# Replacements in a minibinder against a Rhodopirellula baltica protein

The target is the cell wall assembly and cell proliferation coordinating protein of Rhodopirellula baltica, or possibly one domain of it.

Target sequence: MNSADPTILDHIRKVMPSATFDPPATPEMVVAAERLLGVRLPLWLRDIYLACNGFVGPTDVRYLYPLDGEDGAAEFTLFLRSEWTLPWIERATIFSENGLGGSLTVHWGILDGQLIEWCYGDGPEYSVADGDIFALLAREQTLWDETEANAE

Starting binder: MVLLSKRYFLVLLTFRFRGRPIRRKYATTFRDEDGTEYELEYFPDGTVRLIRKSEGGDEVIKDFEDIDEAVEFLEELLEESEDIELINSRPIR

Here is the predicted structure of the unmutated complex.
Amino acid sequence: MNSADPTILDHIRKVMPSATFDPPATPEMVVAAERLLGVRLPLWLRDIYLACNGFVGPTDVRYLYPLDGEDGAAEFTLFLRSEWTLPWIERATIFSENGLGGSLTVHWGILDGQLIEWCYGDGPEYSVADGDIFALLAREQTLWDETEANAE
Amino acid sequence: MVLLSKRYFLVLLTFRFRGRPIRRKYATTFRDEDGTEYELEYFPDGTVRLIRKSEGGDEVIKDFEDIDEAVEFLEELLEESEDIELINSRPIR
């Protein structure tokens, strides 16, 4: 067994077993998105996109928007750039809702290579995420498990 | 409850629900600037239903084939509002 080399989707499924993945993006799609946004995606995010062009969690929350298309990360980021005077948004990519069921206003993104969280209601302020994407997904799964347990 | 610009709200709906099946029915409850409360229901087959809520009972306003049709209708229905109060958005039975 090659424990040092699990696939990135296997890692996601380990922390979020009900994850449903879209077909992979192509390298050309990644380059096109980076060109459109004027940024470079960190290697870990590119690796995820090359394995799946989006995925959802246990409540159909989009933890990863597709890169392309009308409902993709690039278009959403461009929308935010056009609608808001956020000093950092021109260097950022917003790729996700953080997904606490009905938390339509909390998003994850990349800014200067760092994973960030931004909440619309907090205005221009963002937080640098604690840990990597897998740590965030594990915490999201835990929160959802707790929320469902407390609801019944 | 979160106060959103209408445009941001409508864009979020499209990004969340366009183009993929959902596994559970969803309800998004919101209020316009006049205080009228609505519920937008999203079904696993991709169809959408708009309901106006009131003390006297709920009224189905319209059914839509997809979220894009619903958002187009909401742009007109809510044309006098610049802000929307998002009450919640959650899976339902």

Every structure and every effect on binding here is predicted by computer, not measured.

## Round 1: R20W and R24T

If we make R20W and R24T in the binder, do we lose affinity?

Result: Yes, predicted affinity falls sharply. Loop residue Arg20 lies against target Val56 and Arg62, despite sharing the latter's charge, and Arg24 forms a salt bridge with target Glu148. The variant has no reliable pose, so the cause is unclear. The starting design remains the parent sequence.

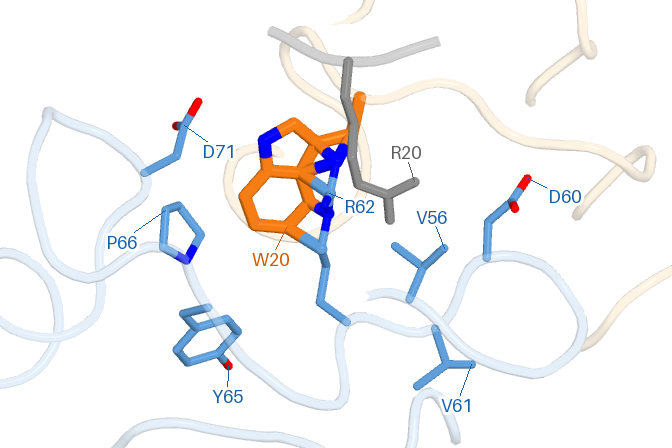
R20W near target Val56 and Arg62, with the old side chain gray, the new one orange and target residues blue. Here and below, any dashes link polar atoms that lie close in one sampled model; the text goes by what most predictions agree on, which may be fewer bonds.

## Round 2: R7L and Y8L

Are R7L and Y8L worth making?

Result: Probably not; binding is predicted to fall steeply. In the binder's first helix, Arg7 pairs with target Glu83, while Tyr8 touches target Leu80 and Tyr120 and hydrogen-bonds to His107. Leucine can form neither polar link, which may explain why the variant finds no convincing placement.

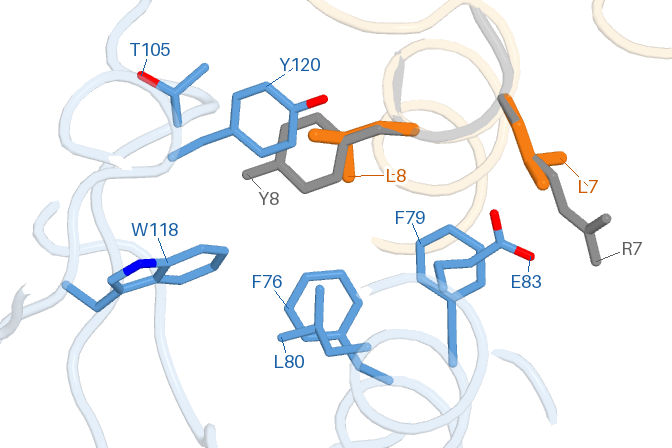
R7L and Y8L, overlaid on the parent pose, near target Leu80, Glu83 and Tyr120.

## Round 3: R7K and F15N

If we introduce R7K and F15N, should the binder improve?

Result: No, expect a large decline. Lysine keeps the charge at position 7, but small, polar asparagine replaces a helix ring lying against target Glu70, Asp71, Gly72, Glu75 and Phe76. Lost packing is plausible, though the pose is uncertain and neither replacement is isolated.

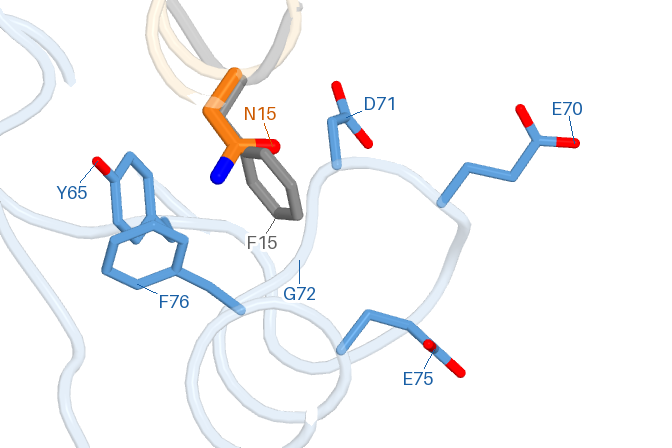
F15N, overlaid on the parent pose, near target Asp71 and Phe76.

## Round 4: Y8M and V11L

Do Y8M and V11L cost us affinity?

Result: Yes, the predicted loss is large, and no dependable pose emerges. Methionine lacks the ring and hydroxyl that Tyr8 offers the target. Leucine adds bulk where helix residue Val11 meets target Phe76 and Phe79. Either could contribute.

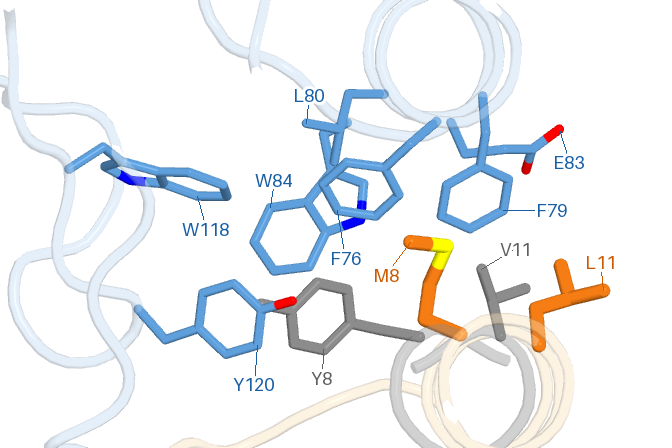
Y8M and V11L near target Phe76, Phe79 and Tyr120.

## Round 5: V11L and R24I

Is V11L with R24I worthwhile?

Result: Probably not; weaker binding is predicted. Leu11 keeps valine's aromatic partners, while Ile24 gives up the salt bridge to target Glu148 and only grazes Asp60. Because Leu11 allows a pose here, Y8M becomes the likelier source of round 4's larger loss.

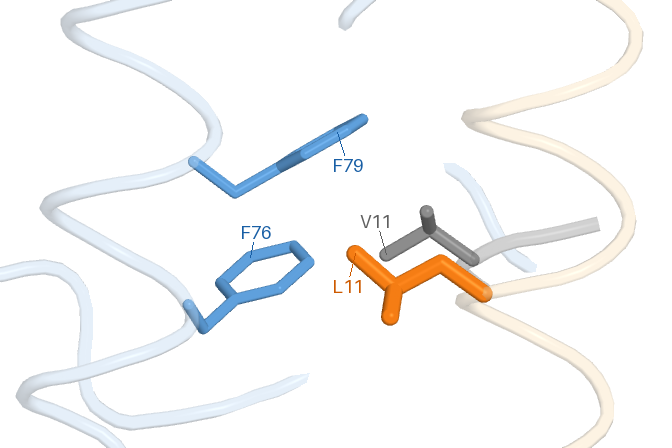
V11L beside target Phe76 and Phe79.

## Round 6: Y8F and R20K

Should we expect Y8F and R20K to improve the binder?

Result: No, expect a steep decline, with no trustworthy pose. Phenylalanine keeps the ring but cannot hydrogen-bond to target His107, and lysine keeps the charge but lacks arginine's flat guanidinium group. One or both of these features probably matters.

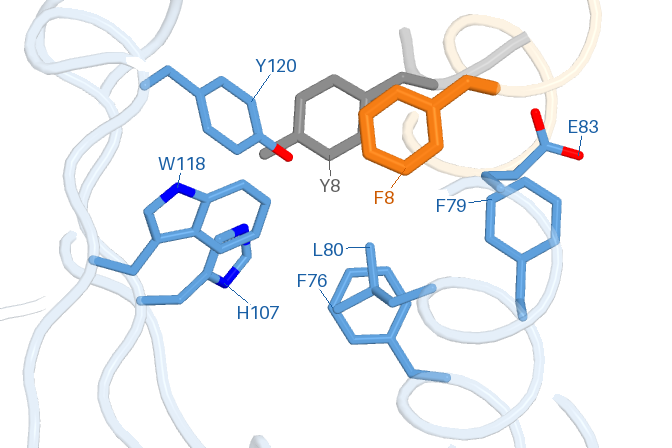
Y8F near target Leu80, His107 and Tyr120.

## Round 7: R16K

If we make R16K, do we lose affinity?

Result: Yes, predicted affinity falls. Like arginine, Lys16 reaches from the helix to pair with target Glu97 and touch Leu104, so the contacts do not explain the drop. Arginine's longer reach and extra hydrogen-bond donors may count.

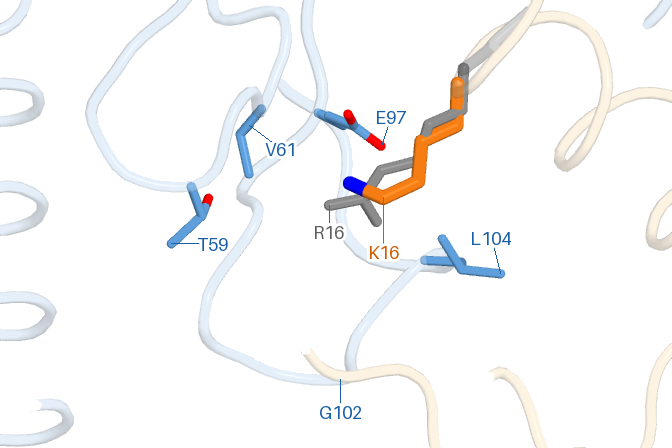
R16K near target Glu97 and Leu104.

## Round 8: R24V

Is R24V worth making?

Result: Not for binding; no real change is expected, and the parent sequence stays. Val24 trades the salt bridge with target Glu148 for packing against Thr59. That bridge therefore looks replaceable, and its loss alone may not explain rounds 1 and 5.

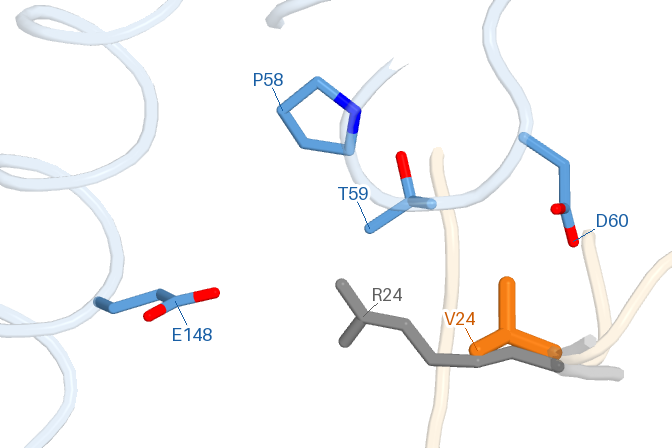
R24V near target Thr59 and Glu148.

## Round 9: R16I

If we introduce R16I, should the binder improve?

Result: No, expect a large decline. Short, uncharged isoleucine cannot pair with target Glu97, and the variant has no credible pose. Hydrophobicity near target Leu104 appears insufficient.

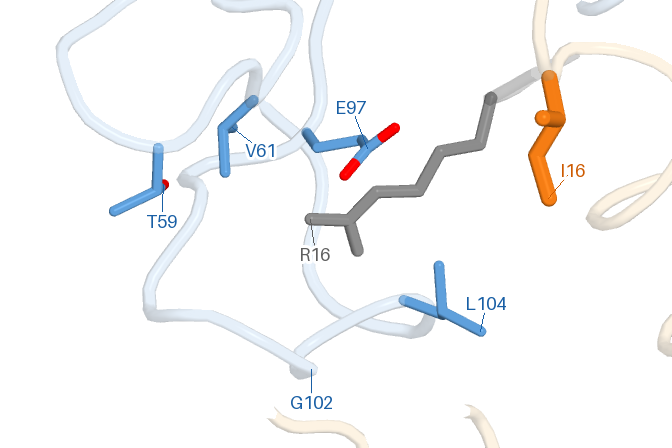
R16I, overlaid on the parent pose, near target Glu97 and Leu104.

## Round 10: R16E

Does R16E cost us affinity?

Result: Yes, predicted affinity drops sharply, and the placement is unreliable. Glutamate would face target Glu97 with a like charge. The three replacements at position 16 suggest that positive charge helps and that arginine supplies it best.

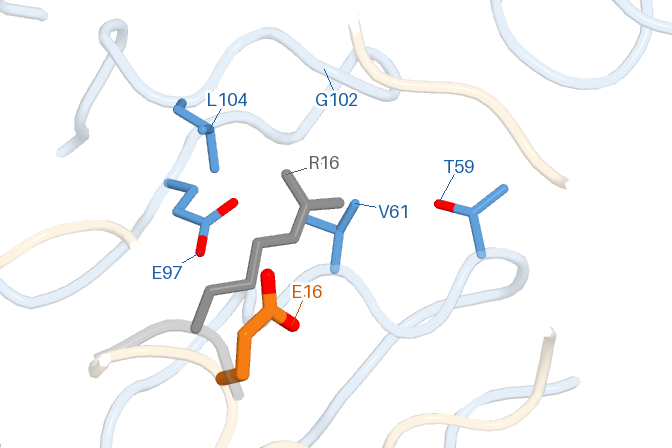
R16E, overlaid on the parent pose, near target Thr59 and Glu97.

## Round 11: F15M

Is F15M worth trying?

Result: Probably, yes. A gain in binding is predicted, and this variant becomes the parent sequence. Met15 keeps target Asp71 and Phe76, leaves Glu70, Gly72 and Glu75, and adds Tyr65 and a backbone hydrogen bond to Arg62. A flexible hydrophobic chain may let the helix settle better than a rigid ring does.

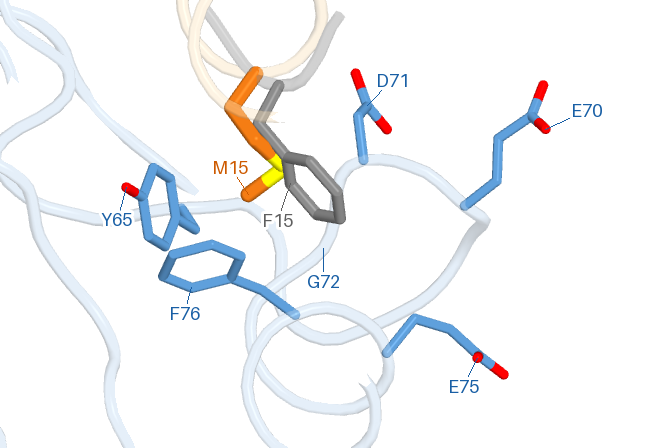
F15M near target Tyr65, Asp71 and Phe76.

## Round 12: V11R and R23K

Should we expect V11R and R23K to improve the binder?

Result: Yes, improvement is expected, and both are carried forward. Arg11 preserves the packing on target Phe76 and Phe79 while adding a salt bridge to Asp71 and a hydrogen bond to the Glu70 backbone. In the loop, Lys23 keeps arginine's hydrogen bonds to target Gly57 and Asp60, but here loses its salt bridge with Asp60. Arg11's added reach is an appealing explanation, though it is not tested alone.

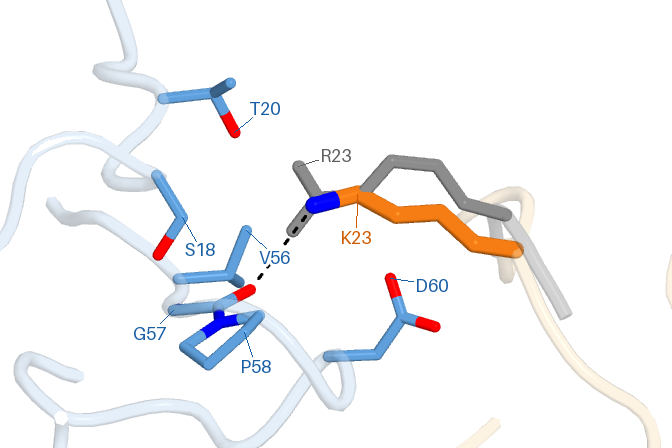
R23K near target Gly57 and Asp60.

## Round 13: L4A and L86V

If we make L4A and L86V, do we lose affinity?

Result: No, we are predicted to gain it, and both join the parent sequence. Loop residue Ala4 keeps target Tyr120, swaps Thr105 for Gly102 and makes a backbone hydrogen bond to Ser103. Strand residue Val86 touches target Gly101, Gly102 and Leu104, where leucine touched Ser103. Binder Val2 gains a backbone bond to target Gly121 and packing on Trp84, although Arg11 loses its salt bridge. Smaller side chains may let this glycine-rich target loop come closer; the credit belongs to the pair.

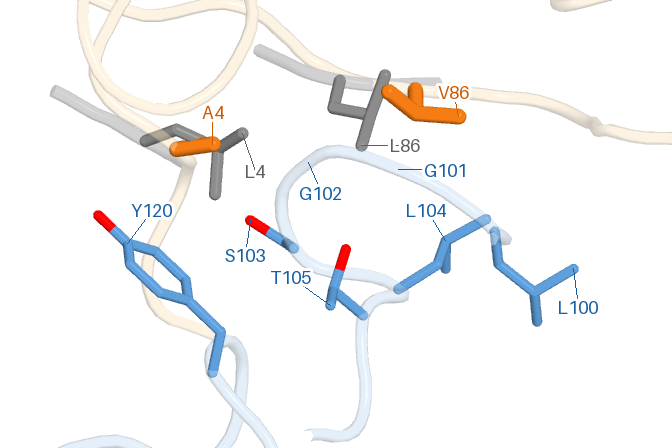
L4A and L86V near target Gly101, Gly102, Ser103 and Tyr120.

## Round 14: A4H and R18H

Are A4H and R18H worthwhile?

Result: Probably not; binding is predicted to fall. Bulkier His4 only brushes target Tyr120, and binder Val2 loses its hold on target Trp84 and Gly121. In the loop after the helix, mostly neutral His18 hydrogen-bonds to target Asp71, replacing arginine's salt bridges with Glu70 and Asp71. Both changes could hurt.

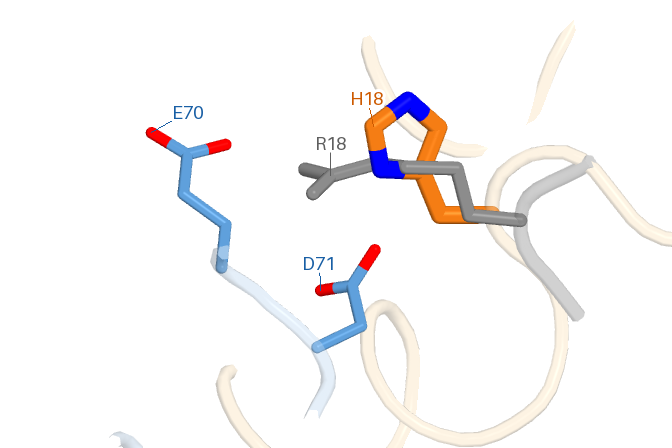
R18H beside target Glu70 and Asp71.

## Round 15: R11G and R20Y

If we introduce R11G and R20Y, should the binder improve?

Result: No, expect a steep decline, with no well-defined pose. Glycine removes the side chain covering target Phe76 and Phe79 and may loosen the helix. Tyrosine cannot keep the salt bridge that Arg20 now makes with target Asp22. Their shares cannot be separated.

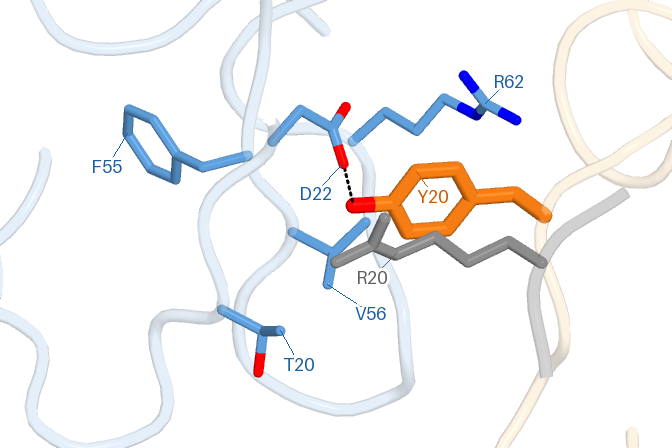
R20Y near target Asp22, Val56 and Arg62.

## Round 16: M15F and R24N

Do M15F and R24N cost us affinity?

Result: Yes, predicted affinity falls. Phe15 touches the same target residues as methionine, but the backbone bond to Arg62 disappears. Asn24 exchanges the salt bridge with target Glu148 for hydrogen bonds to Asp60. Rounds 8 and 11 point toward phenylalanine as the cause, without clearing asparagine.

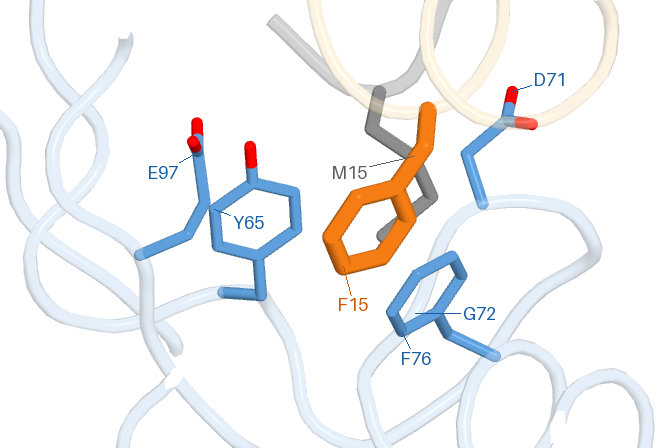
M15F near target Tyr65, Asp71 and Phe76.

## Round 17: R11V and M15V

Are R11V and M15V worth making?

Result: Probably not; weaker binding is predicted. Val11 still meets target Phe76 and Phe79 but loses the hydrogen bond to Glu70. Val15 retains only target Tyr65. Both side chains seem too short for these sites.

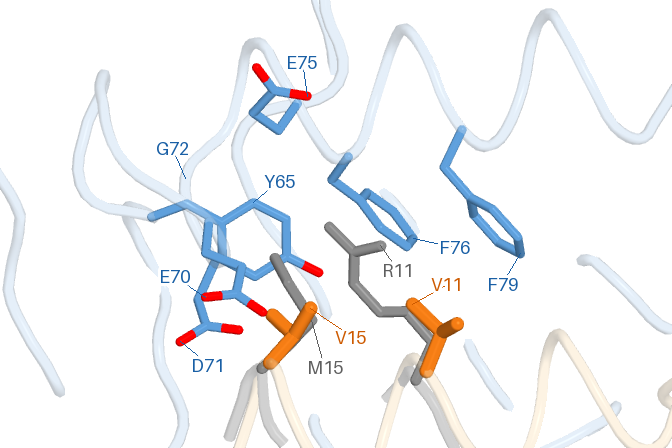
R11V and M15V near target Tyr65, Phe76 and Phe79.

## What this target wants from a binder

The best design comes from round 13 and carries L4A, V11R, F15M, R23K and L86V. It is predicted to bind far better than the start, with a confidently modelled interface.

Final binder: MVLASKRYFLRLLTMRFRGRPIKRKYATTFRDEDGTEYELEYFPDGTVRLIRKSEGGDEVIKDFEDIDEAVEFLEELLEESEDIEVINSRPIR

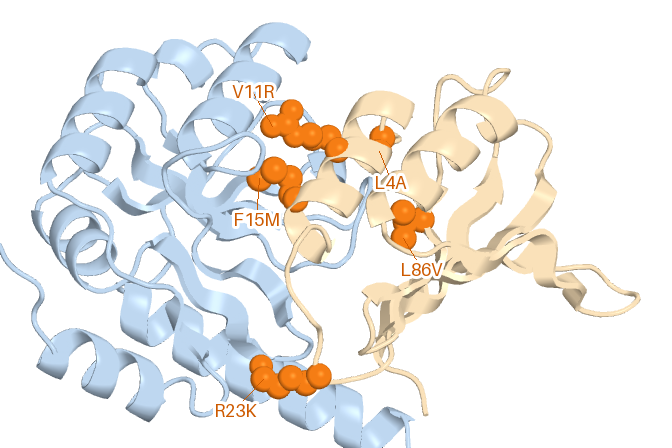
The final complex, with the target pale blue, the binder pale orange and the changed side chains as orange spheres.

The predictions favor a binder helix that combines packing with polar links: Tyr8 against target Leu80, His107 and Tyr120, long Arg11 across target Phe76 and Phe79, and flexible Met15 by target Tyr65 and Phe76. Position 16 prefers arginine, which in the final model hydrogen-bonds to target Thr59 and Gly99. Only the preferences at 15 and 16 rest on single replacements.

Around this core, the predictions favor positive side chains at binder positions 7, 18, 20 and 23, facing target Glu83, Glu70 and Asp71, Asp22, and Asp60 respectively. They also favor small residues at 4 and 86, beside the target's glycine-rich loop. Position 24 tolerates valine as well as arginine.

They argue against replacing Arg16, shortening positions 11 and 15, or adding bulk at 4. Changes to Tyr8 or Arg20 also look risky, since every variant carrying one loses its pose, though always alongside a second replacement.